# Side-chain substitutions in a nanobody against a DUF4265 domain

A tryptophan in a loop was the most distinctive residue of the site studied here, on a DUF4265 domain-containing protein from Streptosporangiaceae. Acidic loop residues and a group of strands lay nearby, and the binder was a nanobody. All structures and binding effects described here were calculated, and none was measured.

Target sequence: MTVSDRVKVLFHLDRDEDGWPPVGAESVWGELTEDPHVVRLANVPFFVCGVAWGDEVRIRQADAGGLREYESLVRESGHSTVRIVFHDEACVAEVRARLADLGCDWEGVSAFPNLIAVNIPSELPYGRLRAWLDENRAAGLFDFEEGCISDRHRAAWQQVNQ

Starting nanobody: QVQLQESGGGLEQPGGSLRLSCATSGVIPLLFAMGWYRQAPGKQRELVATFRYGEDPEYADFVEGRFTISRDNAKNTVYLQMNGLRPEDTAVYYCHAKVSLGFRPPRENYWGQGTQVTVSS

Residues were numbered sequentially along each chain, without an antibody numbering scheme. Every substitution was made in the nanobody, on the running best. At the start, its three binding loops, CDR1 to CDR3, all met the target: Leu30 and Phe32 lay against target Trp20, Lys98 and Arg107 paired with target aspartates, and Phe103 rested on the strands.

## 1. Leu30Phe + Phe32Leu + Arg52Pro + Gly54Tyr

Leu30Phe + Phe32Leu + Arg52Pro + Gly54Tyr was predicted to strengthen binding and became the running best. In CDR1, Leu30 had touched target Trp20 and Val85, while Phe30 also reached Phe47, Phe112 and Leu115. Leu32 kept its predecessor's contact with target Trp20 and exchanged Asp18 for Pro22. In CDR2, Tyr54 covered target Pro22, Val23 and Phe112, where glycine had only grazed Pro22. Position 52 made no lasting contact with either side chain.

Elsewhere, binder Ser100 and Arg107 settled against target Trp20, and Ile28 lost a backbone hydrogen bond to target Asn114. Broader hydrophobic packing plausibly explained the gain, although no single substitution could be credited.

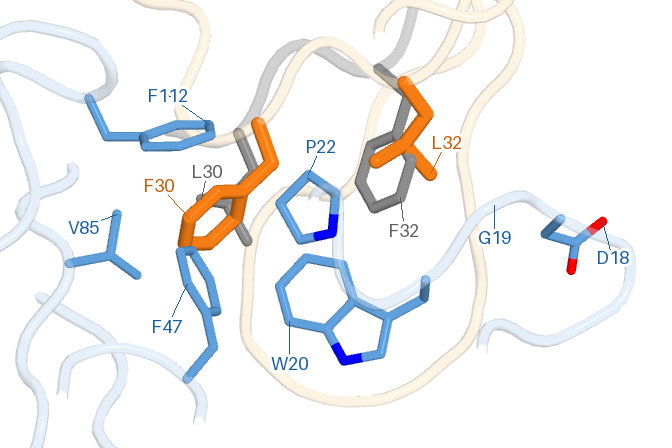
Leu30Phe and Phe32Leu near target Trp20, Pro22, Phe47, Val85 and Phe112, with old side chains in gray, new ones in orange and target residues in blue. Dashes in these pictures mark polar contacts in a single prediction; the description keeps to bonds found in a majority of the models.

## 2. Arg107Ala

The calculation disfavored Arg107Ala, and it was dropped. This CDR3 arginine had formed a salt bridge with target Asp16 and lain against Asp18 and Trp20, whereas alanine held no stable contact. A long, positively charged side chain appeared to suit this acidic loop.

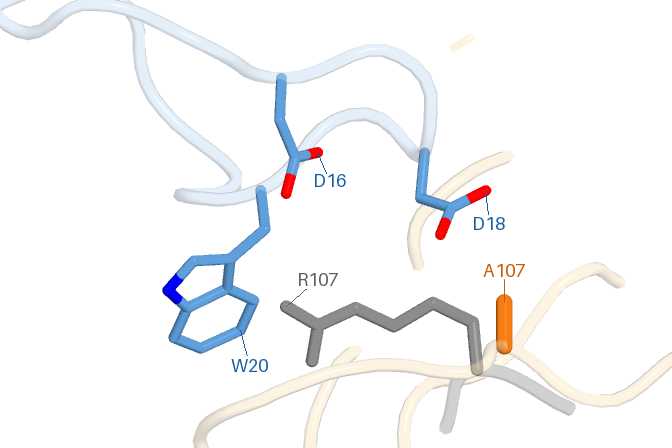
Arg107Ala beside target Asp16, Asp18 and Trp20.

## 3. Phe103Leu

Phe103Leu was predicted to weaken binding sharply. In CDR3, Phe103 had contacted target Trp20, Arg83, Ile84, Val85, Leu115 and the stretch from Asp143 to Glu145, with a backbone hydrogen bond to Asp143. The leucine variant could not be placed reliably on the target, suggesting that hydrophobicity without the flat ring was insufficient.

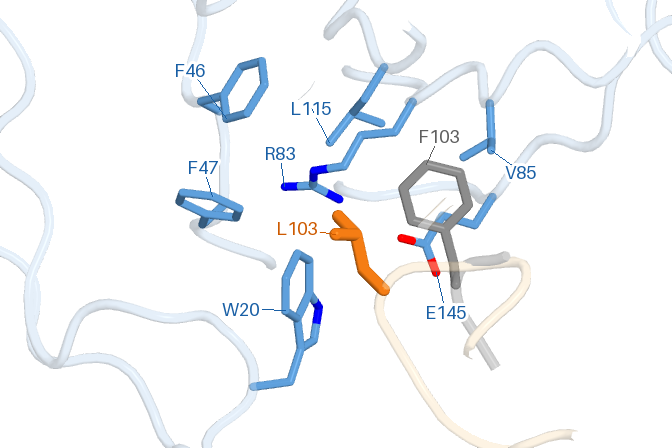
Phe103Leu among target Trp20, Phe47, Arg83, Val85 and Leu115.

## 4. Phe103Val

Phe103Val was heavily disfavored by the calculation, and no trustworthy complex emerged. Valine, short and branched near the backbone, probably could not span the space that phenylalanine filled between target Trp20 and the strands.

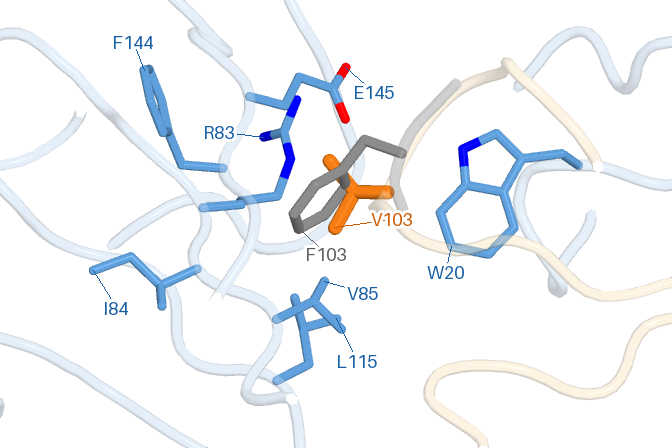
Phe103Val with target Trp20, Arg83, Val85, Leu115 and Phe144.

## 5. Arg104Tyr

Arg104Tyr was favored by the calculation and joined the running best. Since the first round, this CDR3 arginine had sat close to target Arg137, a helix residue of like charge. Tyrosine only brushed the target strand from Asp143 to Glu146, so relief of repulsion seemed a likelier explanation than new packing.

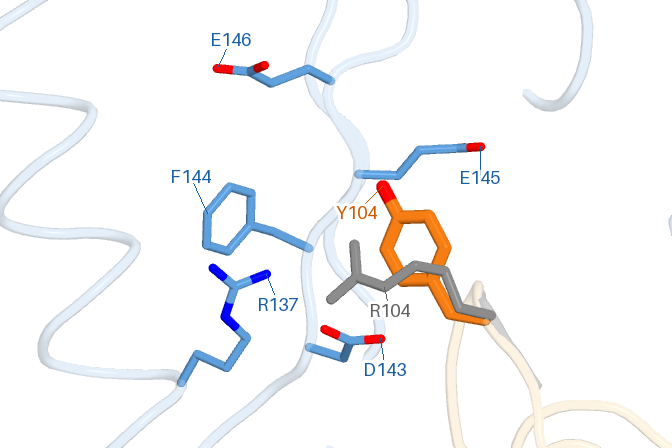
Arg104Tyr near target Arg137 and Asp143 to Glu146.

## 6. Tyr54His + Lys98Arg + Phe103Tyr + Tyr104Ala

Tyr54His + Lys98Arg + Phe103Tyr + Tyr104Ala was predicted to weaken binding severely. The substitutions altered the ring lying on target Arg15, Pro22 and Val23, the lysine paired with target Asp18, and both CDR3 rings at the strands. The resulting binding mode was uncertain, and this round could not apportion the loss.

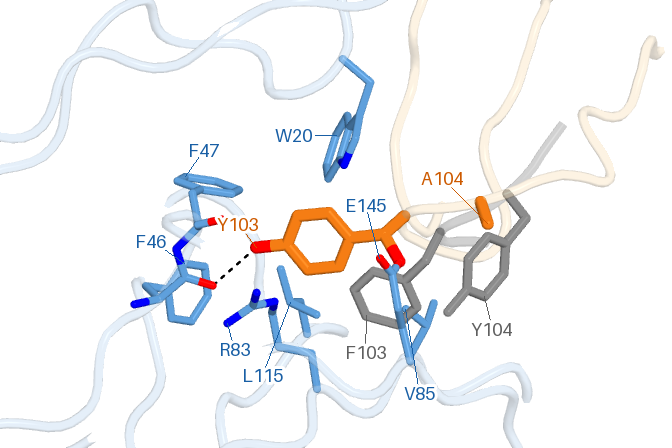
Phe103Tyr and Tyr104Ala with target Trp20, Arg83, Val85, Leu115 and Glu145.

## 7. Gly102Arg

The calculation strongly disfavored Gly102Arg. In CDR3, glycine had lightly touched target Trp20, Val85 and Asp143, and the arginine variant gave no dependable arrangement. There may have been no room for a large side chain, or the loop may have needed glycine's conformational freedom.

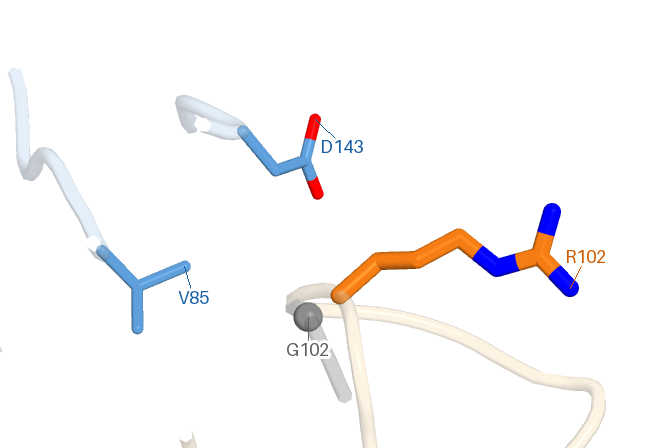
Gly102Arg beside target Val85 and Asp143.

## 8. Phe103Tyr

Phe103Tyr on its own was predicted to weaken binding greatly. One added hydroxyl left the variant without a credible placement, perhaps because the close-fitting site around target Val85 and Leu115 offered it neither space nor a hydrogen-bond partner. This substitution could have sufficed for the loss in round 6.

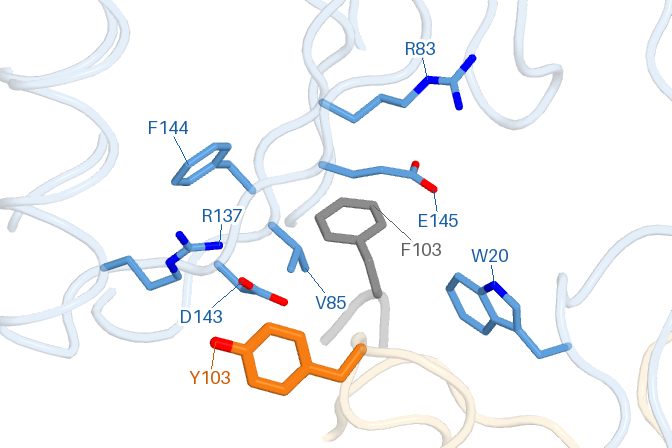
Phe103Tyr, laid onto the earlier design's pose, with target Trp20, Arg83, Val85 and Asp143 to Glu145.

## 9. Phe30Leu + Tyr54Leu + Lys98Arg + Tyr104Arg

Phe30Leu + Tyr54Leu + Lys98Arg + Tyr104Arg was disfavored by a wide margin in the calculation. Leu30 lost target Phe47, while Leu54 kept target Pro22 but traded Arg15 and Val23 for Ala111 and Phe112. Arg98 preserved the salt bridge to target Asp18, and Arg104 made no persistent contact. Replacing three aromatic rings may have cost packing, but the individual effects were not separable here.

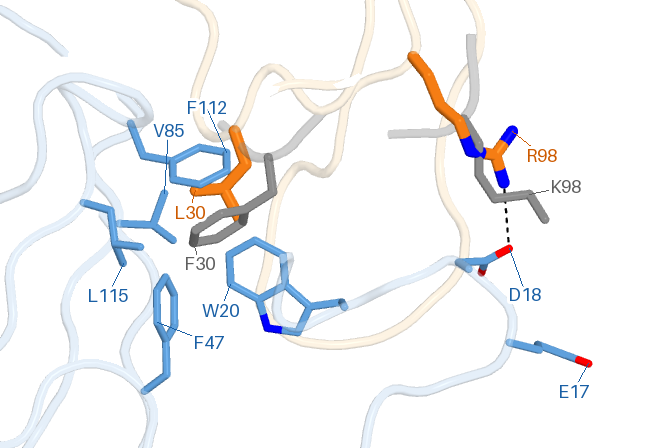
Phe30Leu and Lys98Arg with target Asp18, Trp20, Phe47, Val85 and Phe112.

## 10. Ser100Ile

Ser100Ile was predicted to weaken binding substantially. The small CDR3 serine had rested on target Trp20, and with isoleucine the complex could not be modelled convincingly. Although a hydrophobic group often suits a tryptophan neighbor, this branched one may have crowded it.

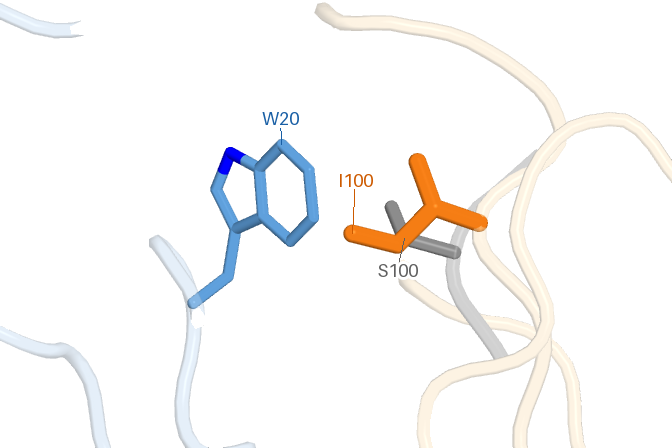
Ser100Ile next to target Trp20.

## 11. Arg107Tyr

Arg107Tyr was strongly disfavored by the calculation. In the running best, arginine lay against target Asp18 and Trp20; tyrosine kept both contacts and added a hydrogen bond to Asp16. Binder Leu32, however, left target Pro22, and Lys98 lost its packing against target Asp18. These shifts hardly explained so large a penalty. As with alanine, removing positive charge beside the acidic loop may have mattered.

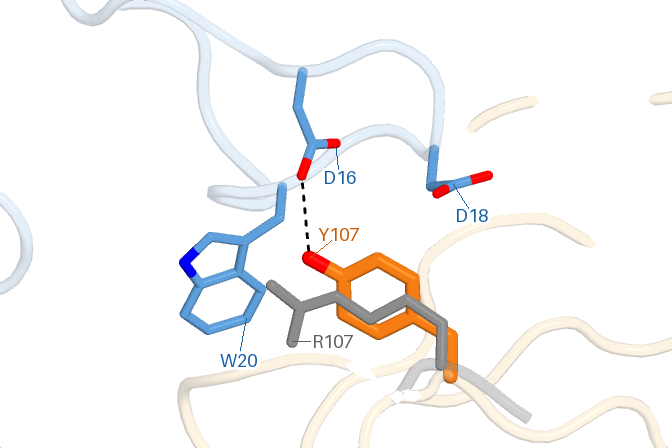
Arg107Tyr beside target Asp16, Asp18 and Trp20.

## 12. Phe30Leu

Phe30Leu alone was predicted to weaken binding considerably. Leucine retained target Trp20, Val85, Phe112 and Leu115 but did not reach Phe47. Binder Leu32, Tyr54 and Ser100 also lost contacts, which the return of the Ile28 hydrogen bond to target Asn114 did not offset. The ring therefore seemed both to fill the hydrophobic patch and to help seat the other loops, supporting a role in the first round's gain.

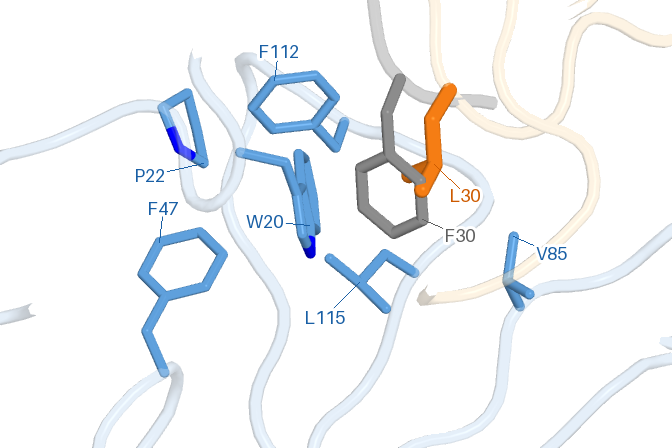
Phe30Leu among target Trp20, Phe47, Val85, Phe112 and Leu115.

## 13. Tyr54Phe

Tyr54Phe left predicted binding essentially unchanged, and the running best kept tyrosine. Phenylalanine stayed on target Pro22 and Val23 and touched Phe112 in place of Arg15. The hydroxyl apparently contributed little on this mostly nonpolar surface.

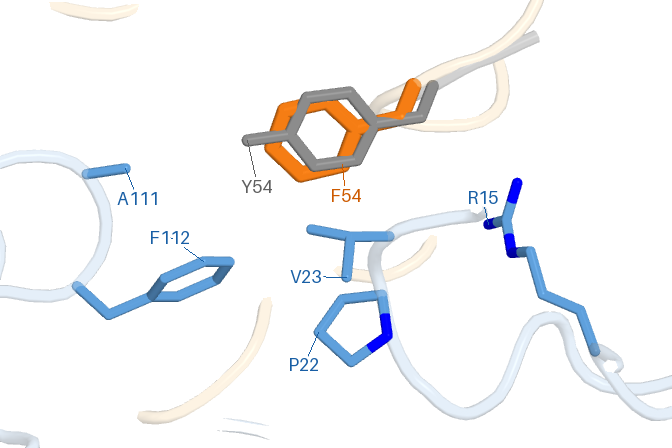
Tyr54Phe with target Arg15, Pro22, Val23 and Phe112.

## 14. Phe103Gly

The calculation weighed heavily against Phe103Gly. Without the side chain that had bridged target Trp20 and the strands, no reliable binding mode was found. Together with the leucine, valine and tyrosine variants, this pointed to a site closely matched to phenylalanine.

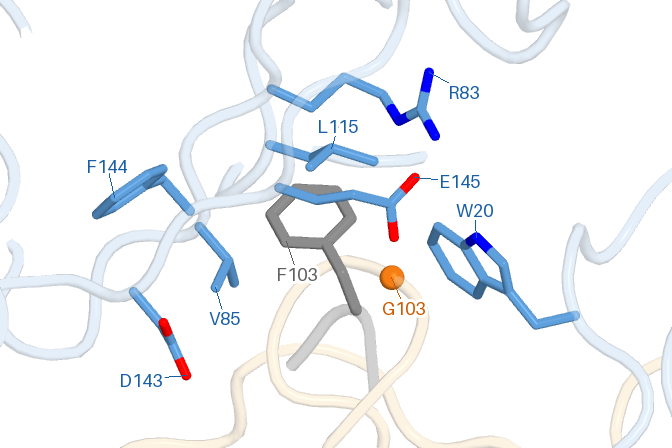
Phe103Gly with target Trp20, Arg83, Val85, Leu115 and Asp143 to Glu145.

## 15. Ser100Asp

For Ser100Asp, binding was predicted to weaken greatly, and the nanobody's position became uncertain. Aspartate would have brought a negative charge to serine's place against target Trp20, in an already acidic loop. Since isoleucine was also disfavored, the position seemed to call for a small, neutral residue.

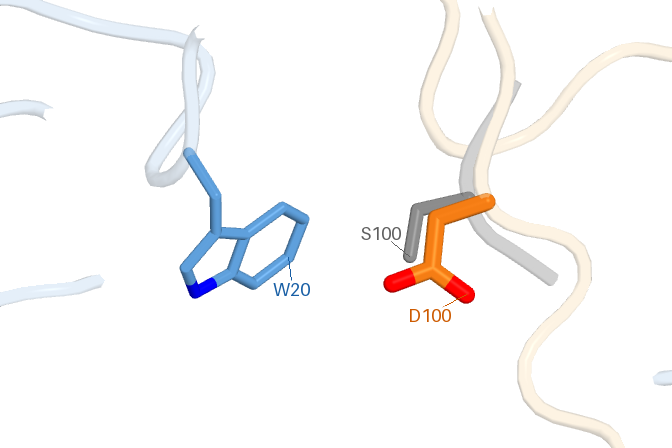
Ser100Asp, laid onto the earlier design's pose, next to target Trp20.

## 16. Tyr53Gly

Tyr53Gly was predicted to strengthen binding and became the running best. The CDR2 tyrosine had only skimmed target Pro22, and glycine made similarly light contact with Arg15 and Pro22. The main changes lay nearby. Binder Tyr54 gained a backbone-to-backbone hydrogen bond with target Pro22 and packing against Phe112, while Leu32 gained a backbone hydrogen bond to target Arg15. Binder Glu55 lost its salt bridge to that arginine. Removing a little-used ring may have let the loop settle closer.

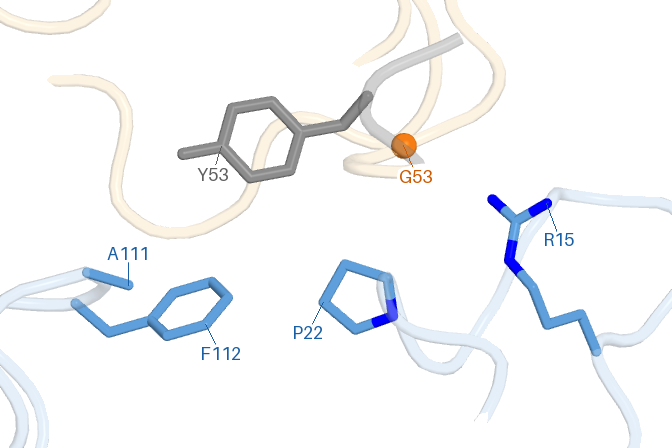
Tyr53Gly near target Arg15, Pro22, Ala111 and Phe112.

## The resulting design and the preferences of the site

The best design overall carried Leu30Phe + Phe32Leu + Arg52Pro + Tyr53Gly + Gly54Tyr + Arg104Tyr. The calculation favored it far above the starting nanobody and modelled its interface with confidence.

Final nanobody: QVQLQESGGGLEQPGGSLRLSCATSGVIPFLLAMGWYRQAPGKQRELVATFPGYEDPEYADFVEGRFTISRDNAKNTVYLQMNGLRPEDTAVYYCHAKVSLGFYPPRENYWGQGTQVTVSS

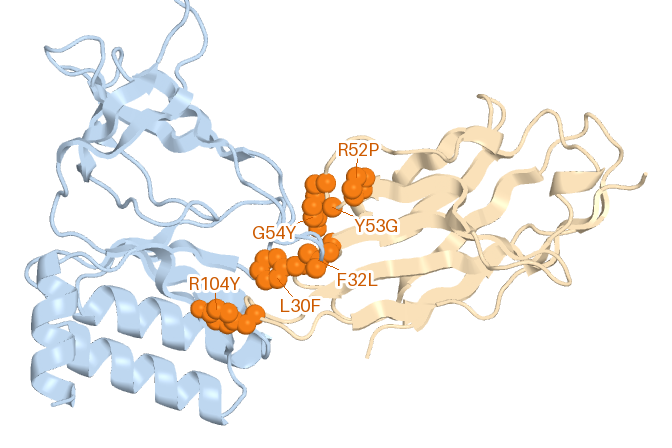
The whole final complex, with the target in pale blue, the binder in pale orange and side chains that differ from the start as orange spheres.

The predictions favored a binder that surrounded target Trp20 and placed two phenylalanines beside it: Phe30 in the hydrophobic patch containing target Phe47, and Phe103 against the strands. They preferred small, neutral residues at binder Ser100 and Gly102, and positive charge at Arg107 near the target's acidic loop. Binder Lys98, paired with target Asp18, and Leu32, against target Trp20 and Pro22, supported this interface but were never varied alone.

At the edges, the predictions accepted either tyrosine or phenylalanine at binder position 54, over target Pro22 and Val23, and favored glycine at 53 and tyrosine at 104. They argued against arginine near target Arg137, added bulk or charge at binder positions 100 and 102, a smaller side chain in place of either central phenylalanine, and even one extra hydroxyl on Phe103.